The target was a coil-containing protein from an unclassified Caudoviricetes virus.

Target sequence: MNVAEIINKVEMLEDGMKRTSNAITLGLVAGSPQHVIDGLLNDYKRYSAEYYRFMQTKVEIDNGLREVIQITWDGSFYRDVIQNRGTGEYHVSYTNNIKWAKVFTDEKELQTAIEHVKKENYEYKLLKKR

Starting nanobody, numbered sequentially along the chain: EVQLVESGGGLVQPGGSLRLSCAASGFKALIDIIAWFRQAPGKEREGVSGINLNGGGTYYADSVKGRFTISSDNAKNTVYLQMNSLRPEDTAVYYCARFVLRRGPGRYRVFPNYWGKGTLVTVSS

Backbone model:
């Protein structure tokens, strides 16, 4: 099961728990028969048990994206995008020190940064920062 | 231990308003539902309104829709029942009840409904 499938499963389980607990609320106030309430409670218990297993896995995945962009030609690292005040053009700032490399924790920001590097005609690779 | 403390009952004229409070102390739960019930003399206890504290859903009996509003203050662990446009037929003892499911030693646990002692609401001229 890949990362996207795990995240979708956790979200489906959260929704199932929410829907069943809301249905229990309705049933209690409306005076539903006990066997109906018990059935909903059993459904909730199944969702909750599976949710616990997958939630631990999701937390580990969410904490795992810590990547830096390295330029393959010279080994330097993406740091920032700066604007040339004279021309108005944007350029990538690079550093030889990994301490100052941009650490990406968001996939959208990572892809935007990759597009800037591609515009400068550099090849790159992604490294995980531990 | 779970504790339920109701307050806010009293005597009010028709058309008036009251706000009932249900303070619920204790533990965090996987399911945590607070509901108001009422019982008039000679009648069976009936549901009035309920709120799912973890999921946010609310429910109202048809007889009180548009007049009563249930809400919660999570910081104070308190549930409120705002009763507007009160009628003589709303006269009853009002009880809050708490239905919980929590993970405990051994297995999932379902505690019995917890009931307050009740607070009397009288709507009369």
């Amino acid at each position: 099961m890949n990362v996207a499938e795990i995240i979708n499963k956790v979200e489906m389980l959260e929704d199932g728990m929410k829907r069943t607990s809301n249905a229990i609320t309705l049933g209690l106030v409306a005076g539903s028969p006990q066997h109906v309430i018990d059935g909903l409670l059993n459904d909730y218990k199944r969702y909750s048990a599976e949710y616990y297993r997958f939630m631990q896995t999701k937390v580990e995945i969410d904490n795992g994206l810590r990547e830096v962009i390295q330029i393959t030609w010279d080994g330097s690292f993406y740091r920032d995008v700066i604007q040339n005040r004279g021309t108005g053009e944007y350029h990538v700032s690079y550093t030889n020190n990994i301490k100052w490399a941009k650490v990406f924790t968001d996939e959208k920001e990572l892809q935007t940064a990759i597009e800037h590097v591609k515009k400068e005609n550099y090849e790159y690779k992604l490294l995980k920062k531990r | 231990e779970v504790q339920l403390v109701e307050s806010g009952g009293g005597l009010v004229q028709p058309g008036g308003s009251l706000r009932l409070s249900c303070a619920a102390s204790g533990f965090k739960a996987l399911i945590d539902i607070i509901a108001w019930f009422r019982q008039a003399p000679g009648k069976e206890r009936e549901g009035v309104s309920g709120i799912n504290l973890n999921g946010g859903g609310t429910y109202y009996a048809d007889s009180v829709k548009g007049r009563f509003t249930i809400s919660s203050d999570n910081a104070k662990n308190t549930v409120y029942l705002q009763m507007n446009s009160l009628r003589p037929e709303d006269t009853a003892v009002y009880y809050c009840a708490r239905f919980v499911l929590r993970r405990g030693p051994g297995r999932y646990r379902v505690f019995p409904n917890y009931w307050g002692k009740g607070t009397l609401v009288t709507v009369s001229s």

All structures and binding effects described here were computed, not measured.

The first mutant combined G55D in the binder's CDR2 with Y108G in CDR3. Gly55 had grazed the target's Lys18 and Asn22, while Tyr108 had rested against its Lys45. Predicted affinity fell sharply from that of the starting design, which remained the incumbent. No reliable pose emerged. Burying a new charge or removing the aromatic ring could each have been responsible.

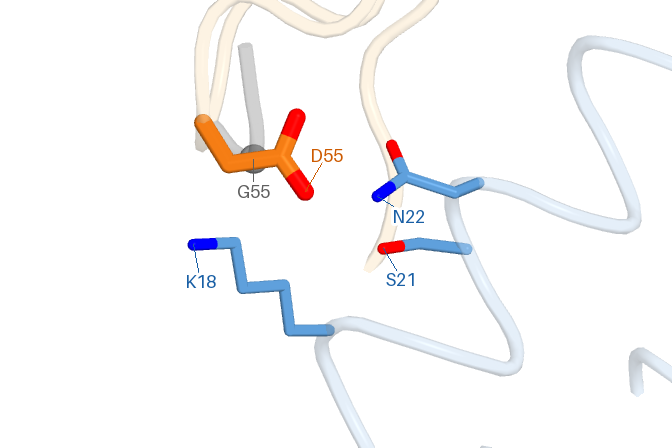
G55D overlaid on the earlier pose, with the old residue gray, the new one orange and target Lys18, Ser21 and Asn22 blue. The close-ups each come from a single predicted structure, whose polar contacts are dashed; the discussion ignores those that don't recur across predictions.

L101H and Y108E came next, both in CDR3. Leu101 had packed against target Tyr44 and Lys45, and Tyr108 against Lys45. The mutant was far inferior by the score. His101 only brushed Tyr44, and Glu108 formed no lasting contact despite having the opposite charge to lysine. This patch seemed to favor nonpolar packing, to which lysine's long carbon chain can contribute.

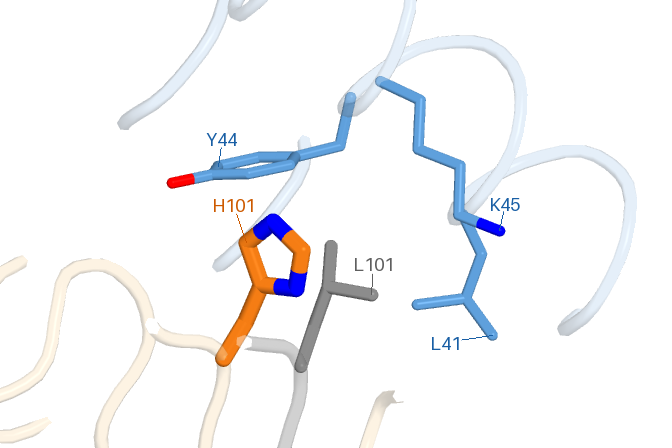
L101H beside target Leu41, Tyr44 and Lys45.

Y59M replaced a CDR2 tyrosine lying on target Leu26, and V110Y a CDR3 valine that just reached target Leu41. The score was essentially unchanged, and neither substitution was kept. In a shifted pose, Met59 lay against Asn22, Thr25 and Leu26, and Tyr110 against Leu41. Flexible, hydrophobic methionine appeared able to stand in for the ring.

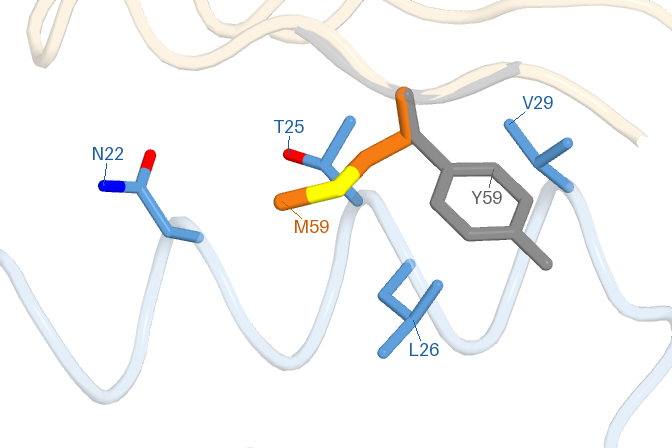
Y59M near target Asn22, Thr25, Leu26 and Val29, with the old binder overlaid on the new pose.

R109Q and N113S altered CDR3 residues with no stable target contact. This mutant outperformed the incumbent in silico and took its place. The pose moved, but Gln109 merely skimmed target Lys45 and Ser113 stayed unengaged, so their contacts did not explain the gain. Removing a positive charge near that lysine may have helped.

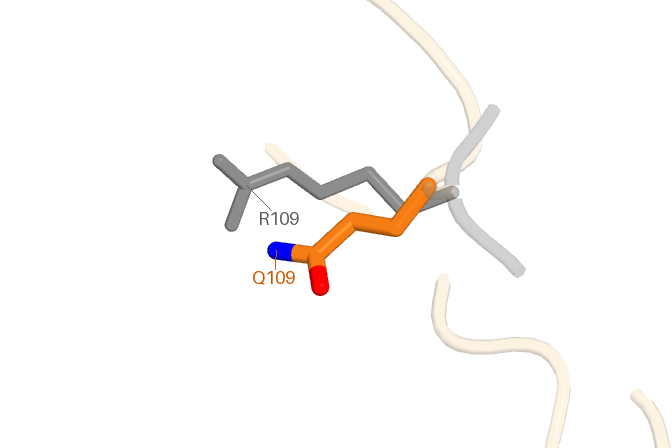
R109Q, with no target residue close enough to be drawn.

On this new background, N52D was paired with L101R. Asn52 in CDR2 had hydrogen-bonded to target Ser21 and Asn22 and packed against Ser21 and Thr25; Leu101 had nestled against target Leu41, Tyr44 and Lys45. The modelled interface deteriorated severely, with no convincing pose. Aspartate lacks asparagine's side-chain hydrogen-bond donor, and arginine would bring positive charge into nonpolar packing beside a lysine. Either could have been disruptive.

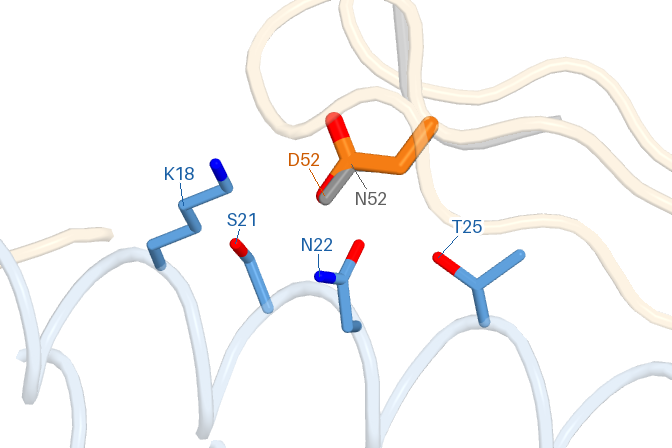
N52D overlaid on the earlier pose, near target Lys18, Ser21, Asn22 and Thr25.

N52V and G55T put branched side chains into CDR2, replacing the same hydrogen-bonding asparagine and the glycine at the edge of target Lys18 and Asn22. Predicted affinity dropped steeply. The binder could not be placed with confidence, perhaps because valine's side chain cannot hydrogen-bond, or because threonine restricted a backbone that glycine had left flexible.

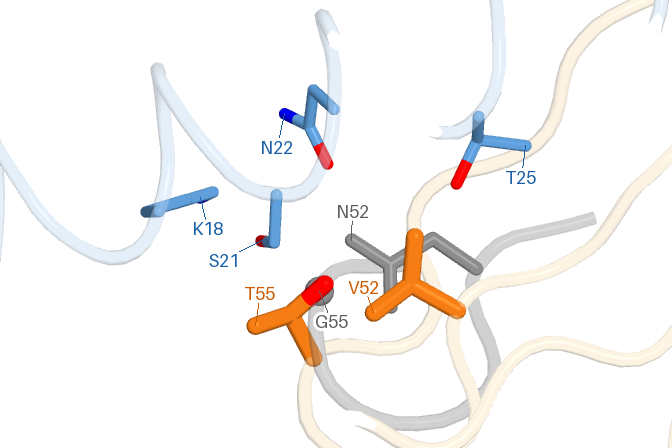
N52V and G55T beside target Lys18, Ser21, Asn22 and Thr25.

The next mutant carried Y59Q and R103W. In the incumbent, Tyr59 covered target Asn22, Thr25 and Leu26, and CDR3's Arg103 leaned on target Tyr52. The pair underperformed in silico. Gln59 retained Thr25 and Leu26 but lost Asn22, Trp103 found no steady partner, and the binder's Asn52 stopped packing on Thr25. Polar glutamine was probably a poorer cover for leucine, although the loss at position 103 may also have mattered.

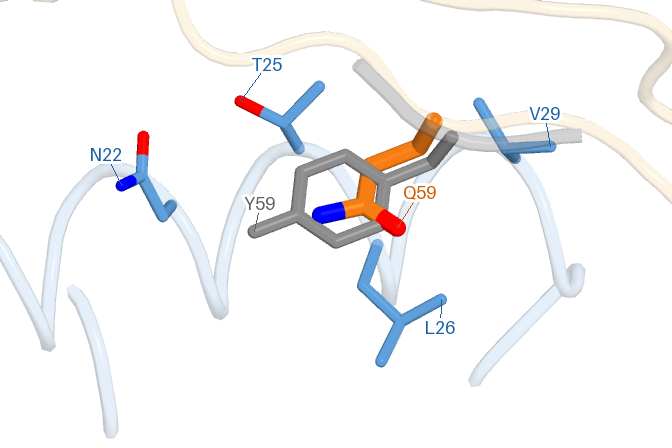
Y59Q near target Asn22, Thr25, Leu26 and Val29.

L30F in CDR1 accompanied G50R in CDR2. Leu30 had made a backbone hydrogen bond to target Tyr44 and packed against target Tyr44 and Tyr52; Gly50 had lightly touched target Thr25 and Val29. By the score, the result was greatly inferior. No dependable pose was found. Both replacements added bulk, and a long, charged arginine may have been especially hard to fit where glycine had sat.

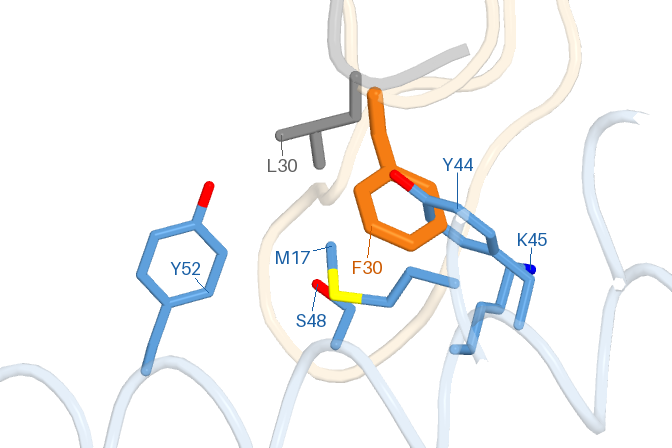
L30F overlaid on the earlier pose, among target Met17, Tyr44, Lys45, Ser48 and Tyr52.

I34M changed a CDR1 residue without steady target contact, and F111W a CDR3 phenylalanine resting on target Leu41. Predicted affinity rose, and both substitutions entered the incumbent. Met34 made no lasting contact, whereas Trp111 spanned target Ile24 and Leu41. As the pose shifted, the binder's Ile31 gained packing on Ser21, while Leu30 lost its packing on Tyr44 and Arg103 left target Tyr52. The larger indole plausibly filled the hydrophobic patch better, though an indirect effect of Met34 could not be excluded.

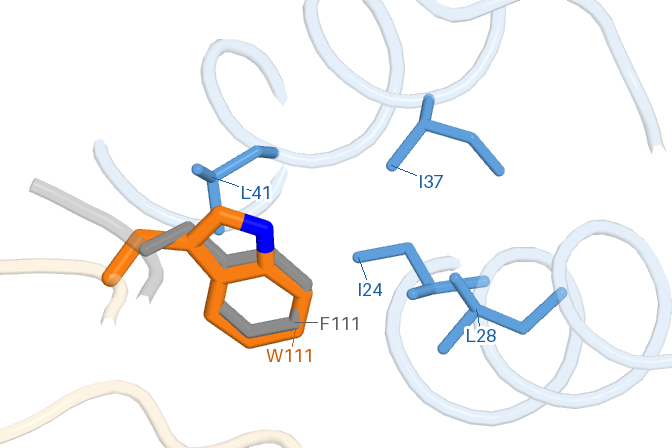
F111W near target Ile24, Leu28, Ile37 and Leu41, with the old binder overlaid on the new pose.

G57A was then tested with V110E. The backbone of Gly57 in CDR2 had hydrogen-bonded to target Asn22, while Val110 by now had no stable contact. The modelled interface deteriorated. Ala57 only grazed Asn22, Glu110 stayed unengaged, and the binder's Asn52 lost its packing on Ser21. Even a methyl group may have disturbed the loop's close approach, although the new charge was not tested alone.

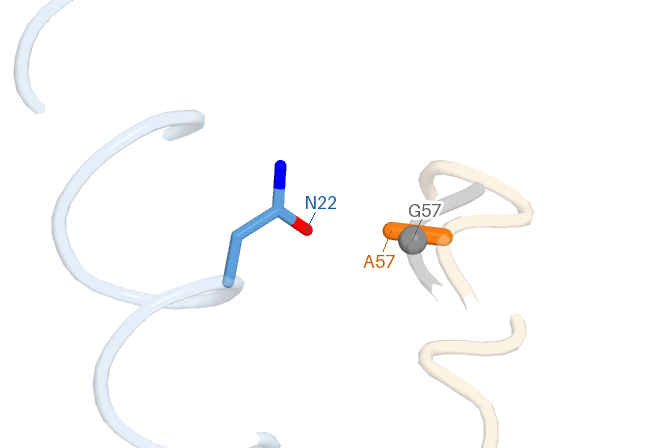
G57A beside target Asn22.

G55N revisited the glycine bordering target Lys18 and Asn22, together with P112Y at a CDR3 position lacking steady contact. Predicted affinity held about level, and the incumbent stayed. Asn55 packed on Lys18 and hydrogen-bonded to Asn22, while Tyr112 found no partner. However, the binder's Gly57 lost its bond to Asn22, and Asn52 its packing on Ser21 and Thr25. New interactions had apparently just replaced old ones.

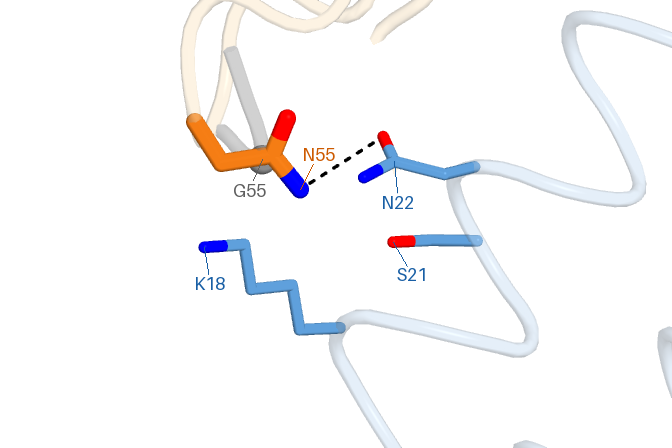
G55N near target Lys18, Ser21 and Asn22.

Another mutant joined G55N to T58A, at a CDR2 threonine with no persistent target contact. It performed on a par with the incumbent in silico and was not adopted. Ala58 remained unengaged, and Asn55 again bonded to target Asn22, with the same losses at Gly57 and Asn52. The repetition suggested that this trade came from G55N itself.

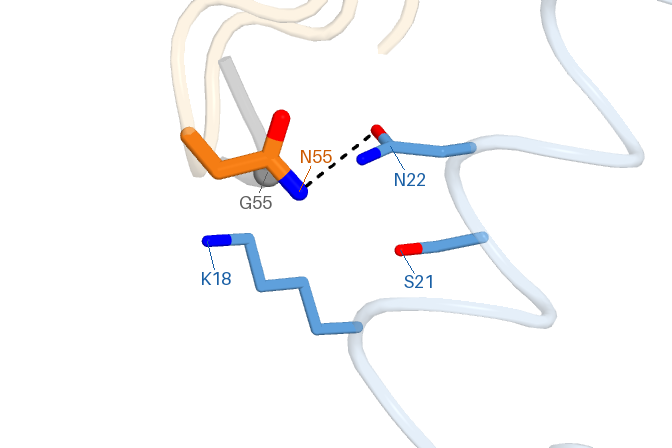
G55N near target Lys18, Ser21 and Asn22, with the old binder overlaid on the new pose.

Y59H and W111Y exchanged the rings covering target Asn22, Thr25 and Leu26, and target Ile24 and Leu41, respectively. The mutant proved markedly inferior by the score. His59 held only Leu26, and Tyr111 had no steady contact. Packing also disappeared between the binder's Ile31 and Ser21, Asn52 and Thr25, and Leu101 and Leu41. Leu30 regained packing on Tyr44, Arg103 returned to target Tyr52, and Tyr108 hydrogen-bonded to target Ser48, without making up the loss. Smaller, more polar rings probably covered the hydrophobic surfaces less well.

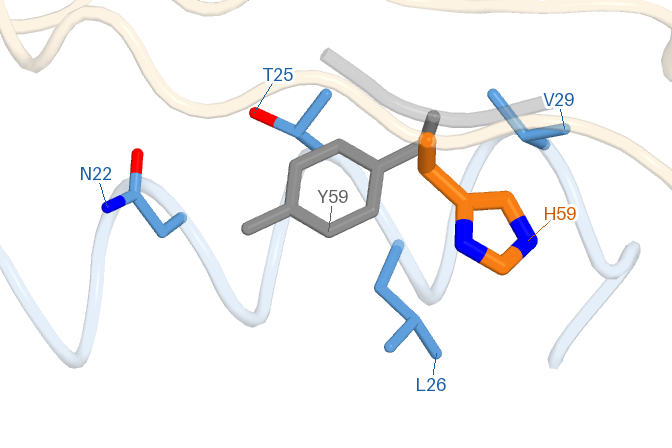
Y59H near target Asn22, Thr25, Leu26 and Val29.

G26W and I33Y introduced aromatic side chains into CDR1. Gly26 had made no stable contact, while Ile33 had fitted against target Ile24, Thr25 and Leu28. Predicted affinity fell a long way, and no credible pose remained. Tyrosine may have been too large for that spot, or tryptophan may have distorted the loop.

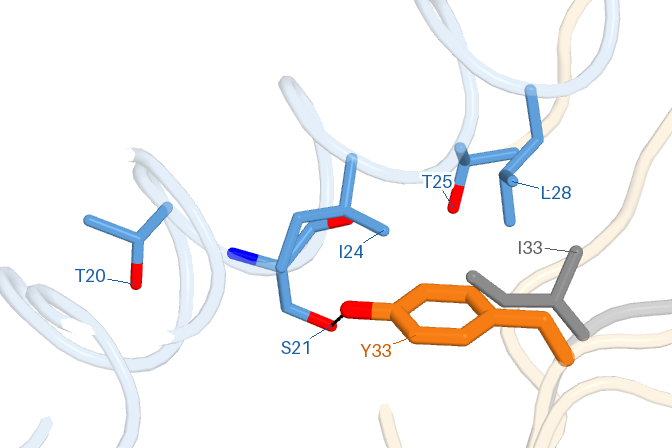
I33Y among target Thr20, Ser21, Ile24, Thr25 and Leu28.

I33V shortened the same isoleucine, and R103K replaced an arginine that now just brushed target Trp73. This mutant underperformed badly in silico. The pose shifted: Val33 kept Thr25 and Leu28 but lost Ile24, Lys103 had no lasting contact, and the binder's Asn52 lost its packing on Ser21. Since Arg103 had been peripheral, the missing methyl group was the likelier cause.

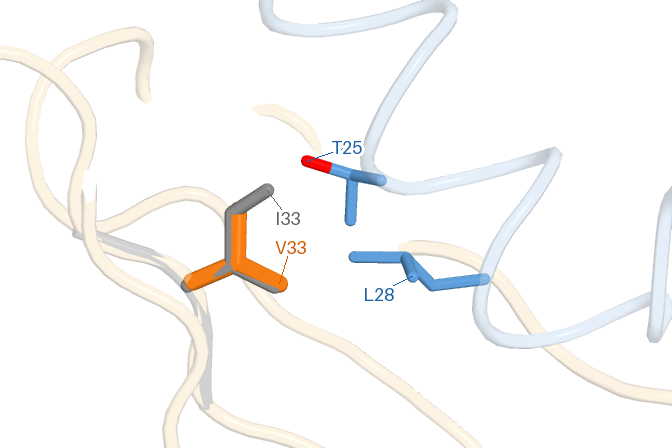
I33V near target Thr25 and Leu28, with the old binder overlaid on the new pose.

The best design carried I34M, R109Q, F111W and N113S. It was far superior to the starting nanobody by the score, with moderate confidence in its predicted interface.

Final sequence: EVQLVESGGGLVQPGGSLRLSCAASGFKALIDIMAWFRQAPGKEREGVSGINLNGGGTYYADSVKGRFTISSDNAKNTVYLQMNSLRPEDTAVYYCARFVLRRGPGRYQVWPSYWGKGTLVTVSS

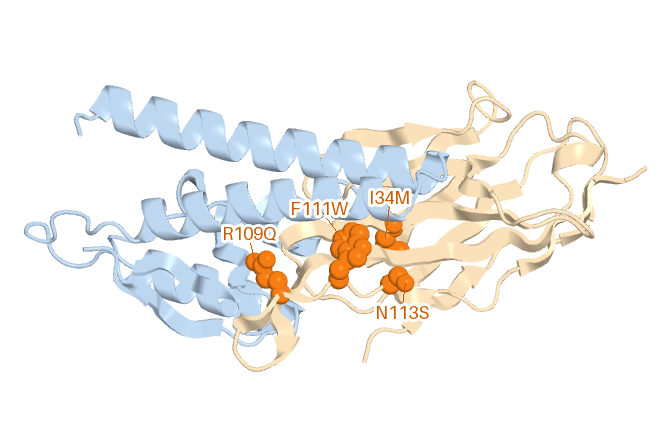
The final complex, with the target pale blue, the binder pale orange and side chains that differ from the start as orange spheres.

Overall, the predictions favored well-fitted hydrophobic side chains against the target's helices: isoleucine at binder position 33 for Ile24, Thr25 and Leu28, tryptophan at 111 for Ile24 and Leu41, leucine at 101 for Leu41, Tyr44 and Lys45, and tyrosine or possibly methionine at 59 for Leu26. The neutral amide of binder Asn52 and the backbone of Gly57 supplied hydrogen bonds around target Ser21 and Asn22. The binder's Leu30 and Ile31 at Tyr44, Phe99 at Leu28 and Lys28 at Tyr94 completed the interface.

Although the substitutions were only tested in pairs, the predictions argued against polar or charged replacements at binder positions 59 and 101, resizing Ile33, and replacing Asn52, Gly57 or Tyr108. They also disfavored added bulk at Leu30 or Gly50, and aspartate or threonine at 55, where asparagine was tolerated. New contacts brought no predicted benefit when they displaced existing ones.